Student: A tyrosine on one of the target's helices stands out at this site. The target is p14, with the sequence: MAIIMPKGLTHAFAEILSTSSTVAAITAANPSVATGTTADVGDVVVLSAAGAPYLNNTATVVGAGSTLLGVDGRRLAGTSSGVVRLTDVGAFTNFAQTIGVSQSGNEQAFAQVNFLEDASGRQLSVPTTISPLVITLRFAYDPDASYFDAAKSVSDRNALVVLRRSLPNNDAFYNVAYMTFNDSVSVAENAPMEISAVFSCVGPTTLVRG

The starting design is a 68-residue minibinder: DDEEERIRREYQEQLQRLQDSYQQQMQQLYEQGGEDHEFRNIPNNFEFNLFLLRDQFEQQMEEAREKQ

Predicted starting complex, target first:
Amino acid sequence: MAIIMPKGLTHAFAEILSTSSTVAAITAANPSVATGTTADVGDVVVLSAAGAPYLNNTATVVGAGSTLLGVDGRRLAGTSSGVVRLTDVGAFTNFAQTIGVSQSGNEQAFAQVNFLEDASGRQLSVPTTISPLVITLRFAYDPDASYFDAAKSVSDRNALVVLRRSLPNNDAFYNVAYMTFNDSVSVAENAPMEISAVFSCVGPTTLVRG
Amino acid sequence: DDEEERIRREYQEQLQRLQDSYQQQMQQLYEQGGEDHEFRNIPNNFEFNLFLLRDQFEQQMEEAREKQ
């Protein structure tokens, strides 16, 4: 899609920590409510739900009244989330000098088949897989940038991170992902030296309105 | 003017392709039961891609007007 950096778009990542807290359930509201949470307003956390595994690997922001911003709990109506774990997220590290962003995946693949017994000769289109969501950031090479060592450390350890994509209107998109930080400089004739970060997303994209 | 009209045409075409892709993905989500959580990010991804497309269009229009 886009190959140039939009004005006002910023990116940051944070490591998902080993510490967590729990609540007995979250509500069937939009946004869902984590009544009794010890997490503070403004904290970023990653959910896992014992009775609702489709909520696993959902990054969210704790809002006023113990809300989980961008988490629509209405599908819980008539059921239960079970115990929900809110896993802590570390401090966010901002990327700088980003020259490109792209998003790919979440596309349905189809296969074409012809059955030998079908005398009409019709081809059938059969769905096969959904591609995973991948977010790619491209940067000008700067090994002295404040994010460089942190990104390399996370990548080398295969640690899960939360990626935050912030728009100029203060909307933010959050994803849980594995980050691959390629610190090998891409060198091409007549092009700036570039490095990249590739986020292989796990779980849904959360939109938190600004 | 001719450059501005070209940019508008390209934007309209790209927007249509993005909307068609979104509608196709939402249709597939619906057909697969509508509750498969692998597809929950489709609307949010559409929102992000729409932002990128609009910003690209605004940048191209600003550049074209400055050349005039």
């Amino acid at each position: 899609m886009a190959i140039i950096m939009p004005k006002g778009l910023t990116h940051a990542f944070a490591e998902i920590l080993s510490t967590s807290s729990t609540v007995a359930a979250i509500t069937a509201a939009n946004p869902s409510v984590a009544t009794g949470t010890t997490a503070d307003v403004g904290d970023v956390v990653v959910l896992s739900a014992a009775g609702a595994p489709y909520l696993n690997n959902t990054a969210t922001v704790v809002g006023a009244g113990s809300t989980l911003l961008g988490v629509d709990g209405r599908r819980l109506a008539g059921t239960s989330s079970g115990v929900v774990r809110l896993t802590d997220v570390g401090a966010f590290t901002n990327f700088a000098q980003t020259i490109g962003v792209s998003q790919s995946g979440n596309e349905q693949a189809f296969a074409q088949v012809n059955f030998l017994e079908d005398a009409s000769g019709r081809q059938l289109s059969v769905p096969t897989t959904i591609s995973p969501l991948v977010i790619t950031l491209r940067f000008a090479y700067d090994p002295d940038a404040s994010y460089f060592d942190a990104a390399k450390s996370v990548s080398d350890r295969n640690a899960l991170v939360v990626l935050r994509r912030s728009l100029p209107n203060n909307d933010a998109f959050y994803n849980v992902a594995y980050m691959t930080f390629n610190d090998s400089v891409s060198v091409a004739e007549n092009a700036p030296m570039e490095i990249s970060a590739v986020f292989s997303c796990v779980g849904p994209t959360t939109l938190v309105r600004g | 003017d001719d450059e501005e009209e070209r940019i508008r045409r390209e934007y309209q075409e790209q927007l249509q392709r993005l909307q068609d892709s979104y509608q196709q993905q939402m249709q597939q989500l619906y057909e697969q039961g509508g509750e498969d959580h692998e597809f929950r990010n489709i609307p949010n991804n559409f929102e992000f891609n729409l932002f990128l497309l609009r910003d690209q269009f605004e940048q191209q229009m600003e550049e074209a007007r400055e050349k005039q």

How do they meet?

Tutor: Mainly through the binder's second helix. Its H37 and R40 lie against that tyrosine, target Y54, while its F48 and F51 cover a hydrophobic patch around target L9 and L167. All structures and binding outcomes here are computed, not measured.

Student: What happens with L18F, F39N and N45M?

Tutor: The variant is predicted to bind more weakly, and cannot be placed reliably. Binder N45 had hydrogen bonds to target Q103 and T205, whereas L18 and F39 had no stable contacts. Losing the polar side chain at 45 may matter, but no edit is isolated.

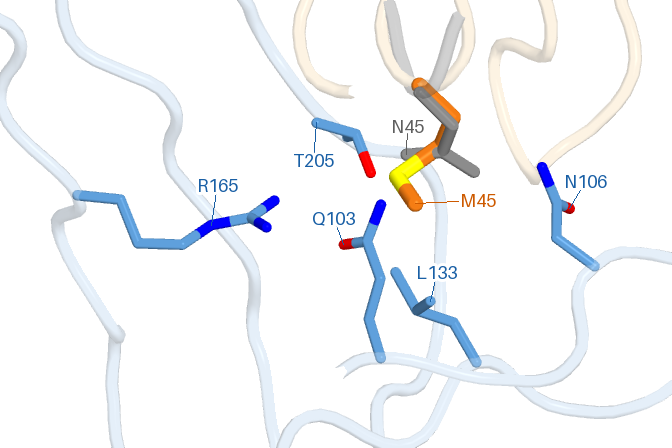
N45M near target Q103, L133 and T205, with the old side chain gray, the new one orange and target residues blue. Each close-up shows one of several predicted models, with close polar atoms joined by dashes; the text goes by what most predictions agree on, which may be fewer bonds.

Student: And Q32S with I42V?

Tutor: Predicted binding is about the same, so the parent stays. Binder position 32, in the first helix, has no lasting contact either way, and both side chains at 42 only graze target N106.

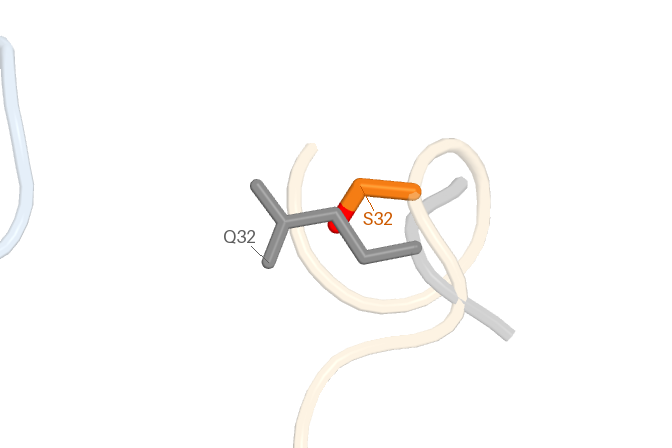
Q32S, with the old binder laid onto the new pose.

Student: What about E35D and N45Q?

Tutor: This pair is inferior by the score, with an uncertain pose. Shortening binder E35, in the loop, could strain its salt bridge to target R75, and lengthening N45 could misalign its hydrogen bond to target T205. Similar chemistry does not guarantee similar reach.

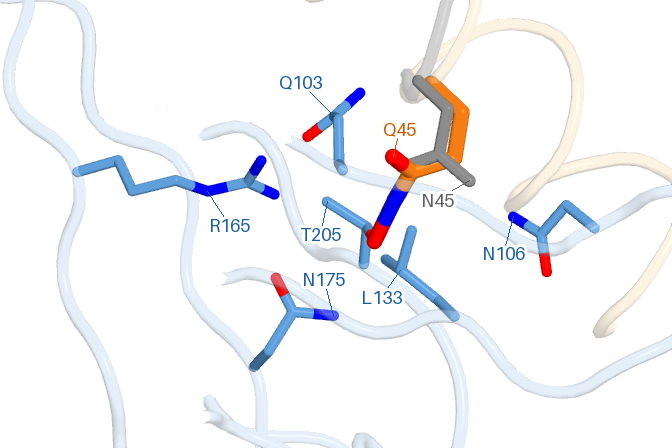
N45Q beside target Q103, L133 and T205.

Student: What does E38L do alone?

Tutor: It is predicted to bind far more weakly, and no dependable pose emerges. Binder E38, early in the second helix, has no persistent target partner, so the contacts do not explain this.

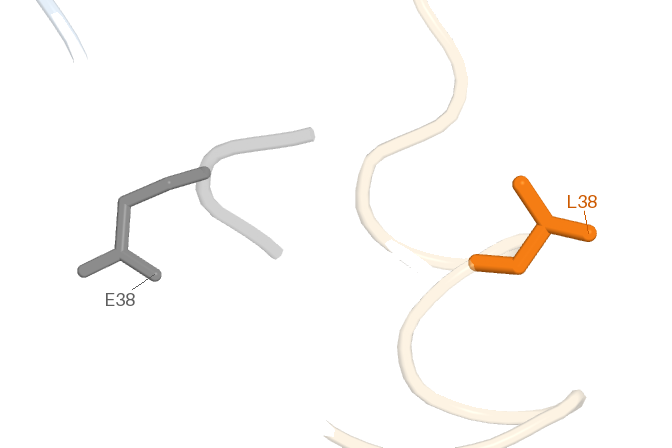
E38L, with the variant laid onto the earlier design's pose.

Student: How does N41Y fare?

Tutor: By the score, it is inferior. Binder N41 rests against target P204, where a bulky ring may not fit, though the variant's placement is too doubtful to confirm that.

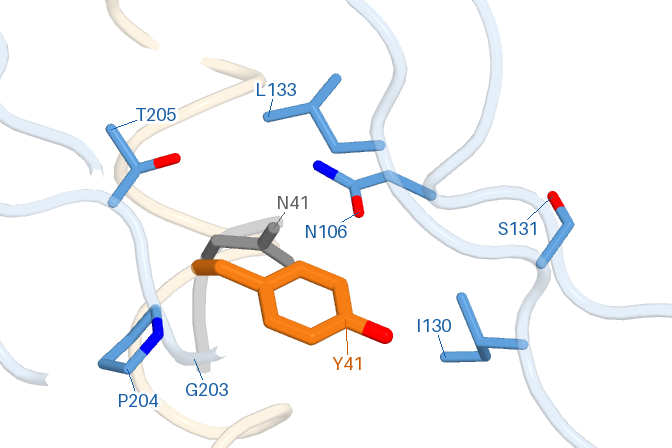
N41Y near target I130, P204 and T205.

Student: Suppose E35Q comes with F48W?

Tutor: Weaker binding is predicted, again without a trustworthy pose. Binder F48 nestles among target L9, R165, L167 and F173, which tryptophan might crowd. However, E35Q also removes the charge that pairs with target R75, so either edit could be responsible.

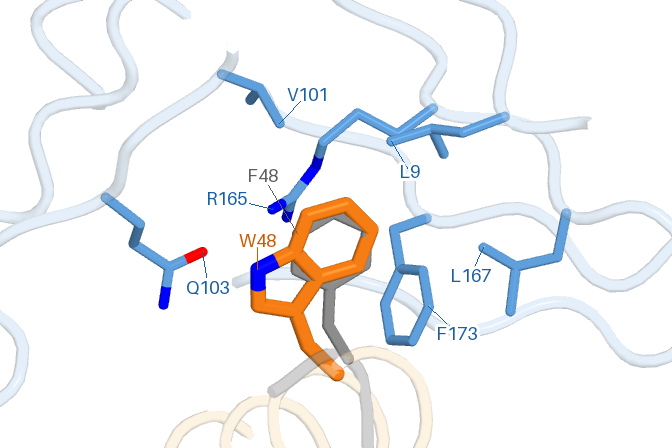
F48W among target L9, R165, L167 and F173.

Student: What about R40Q?

Tutor: It is predicted to bind more tightly and becomes the parent. Arginine lay against target Y54 and P204 and hydrogen-bonded to the Y54 backbone. Glutamine instead bonds to the backbone of target G70 and T205. Nearby, binder F39, N41 and N44 gain contacts with target R75, T205 and L207, respectively. The smaller, neutral side chain may let this stretch of helix settle closer.

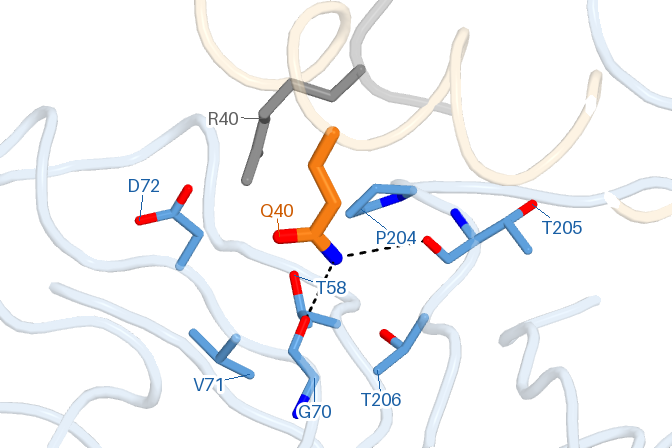
R40Q with target G70, P204 and T205.

Student: And Q14K on that parent?

Tutor: The score is essentially unchanged, and the edit is dropped. Neither residue at this first-helix position engages the target steadily. Elsewhere, binder E47 comes near the similarly charged target D171, without evident cost.

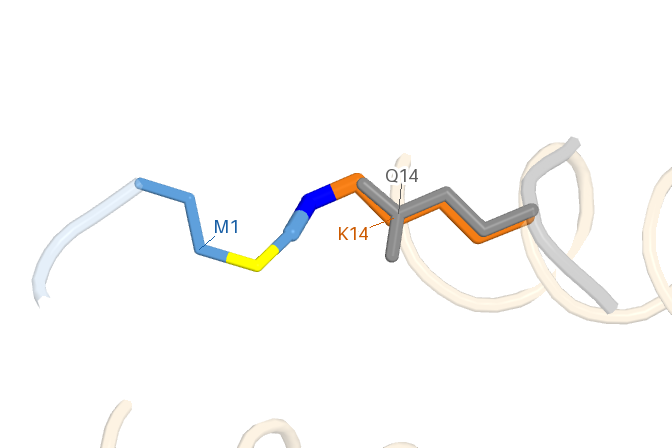
Q14K near target M1.

Student: What do Q32W, D36Y and D55Y do together?

Tutor: They come out level with the parent and are not kept. Binder W32 leans on target V126 and P127, where glutamine only brushed P127. Binder Y55 adds target I4 while keeping the aspartate's contacts with P6 and K7. But D36Y gives up packing on target Y54 and a salt bridge to R75, and binder Q59 loses its bond to the target M5 backbone. Gains and losses may cancel.

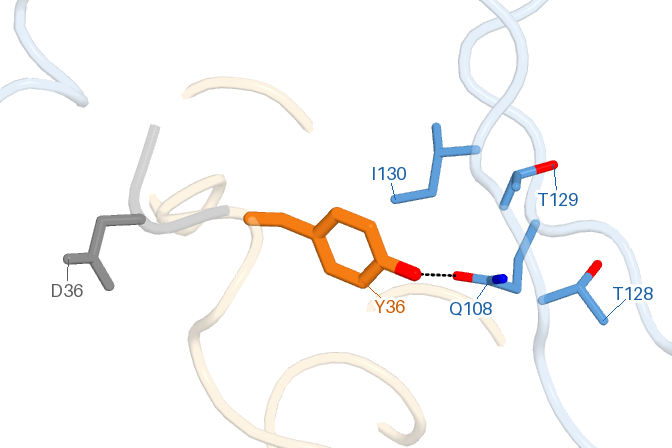
D36Y near target Q108, T128 and I130, with the old binder laid onto the new pose.

Student: How about Q28H, F51Y and L52F?

Tutor: That variant is far inferior by the score, and its pose is unresolved. Binder Q28 only skimmed target Q108, but F51 sat against target P6, L9, L167 and P168, with L52 also on P6. An added hydroxyl or extra bulk may suit that nonpolar patch poorly, though the effects cannot be separated.

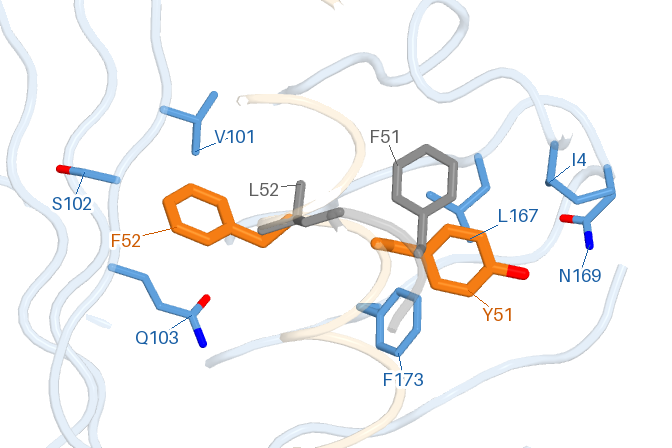
F51Y and L52F near target I4, V101, L167 and F173.

Student: And H37N, D55S and Q56G?

Tutor: Tighter binding is predicted, so all three enter the parent. Binder N37 keeps histidine's packing on target Y54 and P204 and adds a hydrogen bond to the Y54 backbone. Binder S55 stays on target P6 but loses the bond to the K7 backbone, and binder Q59 releases target M5. Position 56 has no regular partner before or after. The new bond at 37 is a plausible contributor, but is not tested alone.

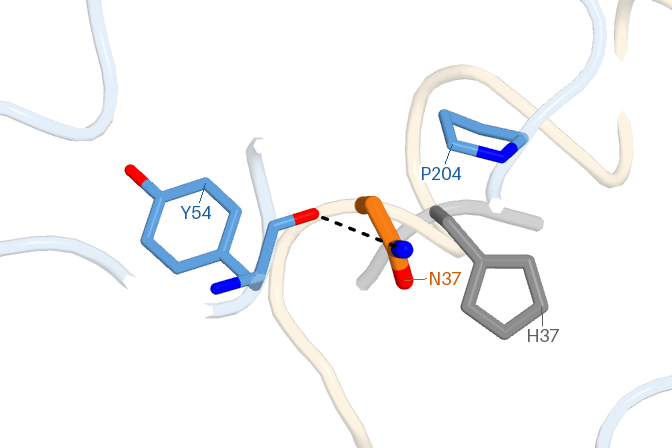
H37N beside target Y54 and P204.

Student: What follows from E38L, E47K and L52I?

Tutor: The variant is expected to bind far more weakly. Binder E47 formed a salt bridge with target R209, and lysine puts a positive charge beside that arginine. The pose shifts, binder L38 now meets target I130, and binder N37 loses target Y54 and P204. Position 52 still touches target P6. Repulsion may contribute, but E38L was already very damaging alone.

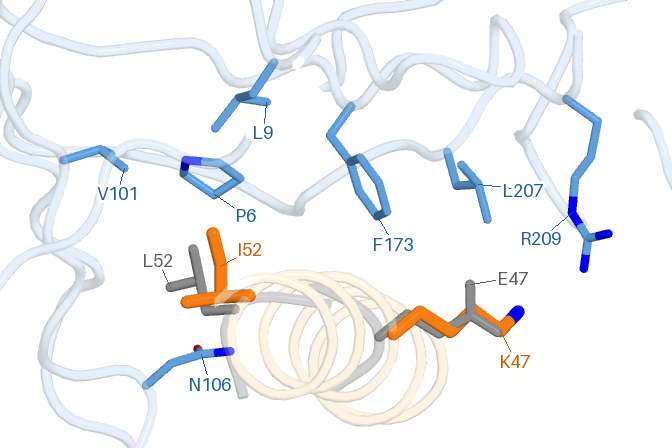
L52I and E47K with target P6, F173, L207 and R209.

Student: What about E13R, D36P and N45H?

Tutor: Predicted binding hardly moves, so the parent stands. E13R removes a negative charge near target E117. Proline at 36 retains packing on target Y54 and R75 without the salt bridge. Binder H45 preserves the hydrogen bonds to target Q103 and T205 and adds one to N106, which suggests why histidine is tolerated.

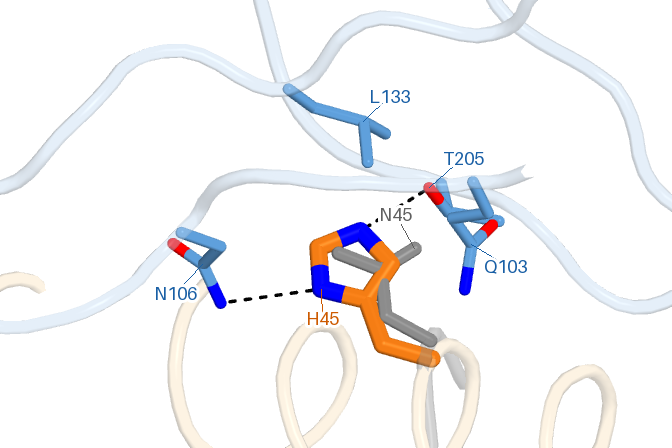
N45H among target Q103, N106, L133 and T205.

Student: And E62W?

Tutor: It roughly ties with the parent and is set aside. Binder E62, late in the second helix, pairs with target K7, while tryptophan finds no steady partner. That salt bridge appears dispensable, though a new bond from binder Q40 to the target G70 backbone might compensate.

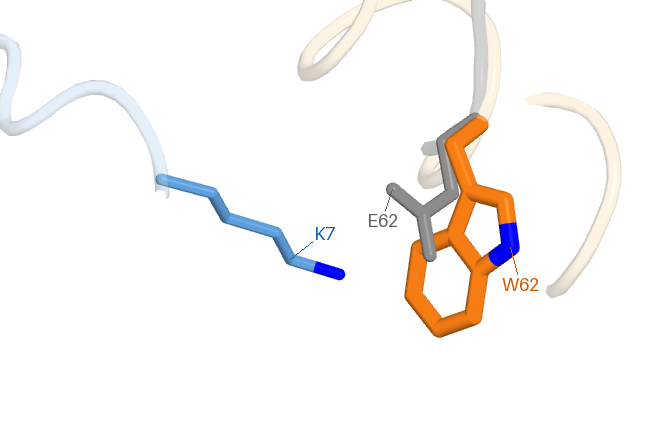
E62W near target K7.

Student: What does E47V do?

Tutor: It is predicted to bind more weakly. Valine still lies on target F173 and removes the like-charge pairing with D171, but forfeits the R209 salt bridge. Binder N45 also loses its contacts with target Q103 and L133. This salt bridge seems to help hold the helix in position.

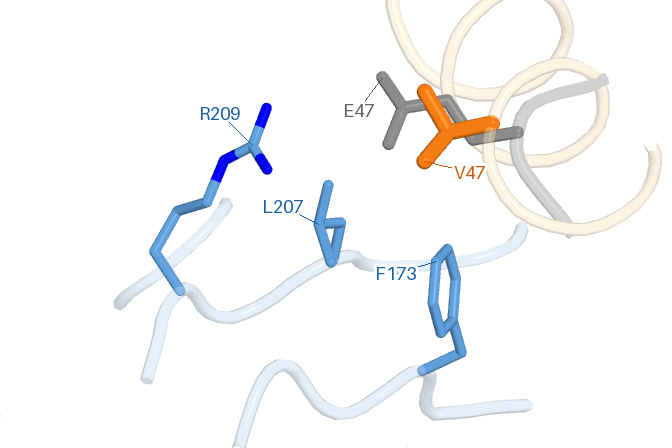
E47V beside target F173, L207 and R209.

Student: And D36P with G56Q?

Tutor: The pair is superior by the score and is kept. Restored binder Q56 rests on target I4, where glycine made no stable contact. Binder P36 again trades away the salt bridge while staying on target Y54 and R75. Binder E35 gains target Y54, and binder N41 loses a hydrogen bond to target T205. Proline often suits a helix's start, but D36P earlier appeared in a neutral combination, so neither edit earns sole credit.

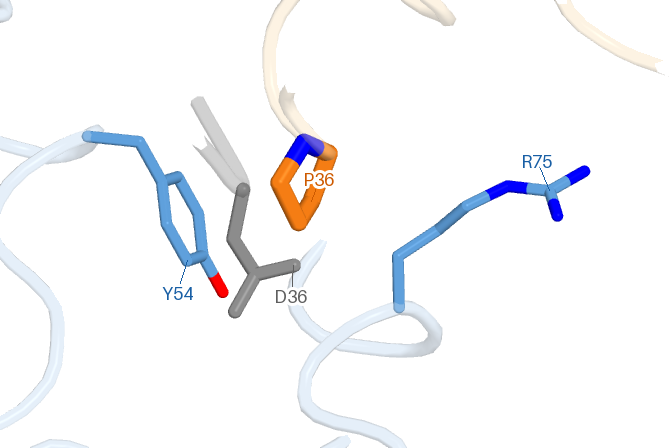
D36P beside target Y54 and R75.

Student: Which design is best overall?

Tutor: This one, which is predicted to bind far more tightly than the start. It carries D36P, H37N, R40Q and D55S, and its modelled interface is confident. Its sequence is: DDEEERIRREYQEQLQRLQDSYQQQMQQLYEQGGEPNEFQNIPNNFEFNLFLLRSQFEQQMEEAREKQ

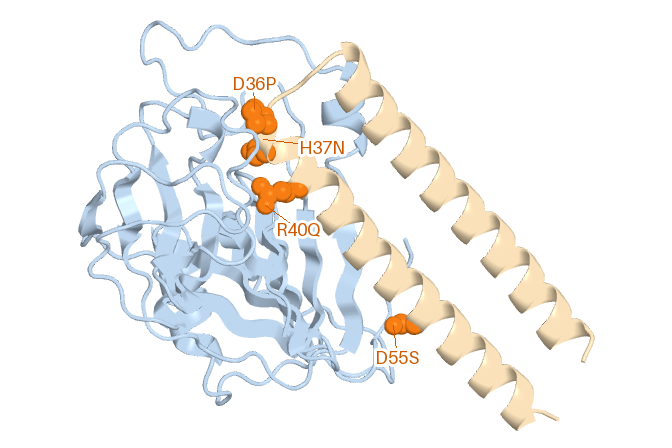
The whole final complex, with the target pale blue, the binder pale orange and side chains that differ from the start as orange spheres.

Student: So what does p14 want from a binder?

Tutor: The predictions favor a helix with a polar stretch followed by a hydrophobic one. Neutral amides at binder 37, 40, 41 and 44 hydrogen-bond to the target backbone, at Y54, D72 and T205 in the best design. Binder 45 suits asparagine or histidine, which reach target T205, and proline is accepted at 36. Glutamate is favored at binder 47, opposite target R209. Phenylalanines at binder 48 and 51, with leucine at 52, cover the patch around target P6, L9, L167 and F173.

Single edits argue against leucine at binder 38, arginine at 40, tyrosine at 41 and valine at 47. Combined edits warn, less firmly, against methionine or glutamine at 45, lysine at 47, and larger rings at 48, 51 and 52.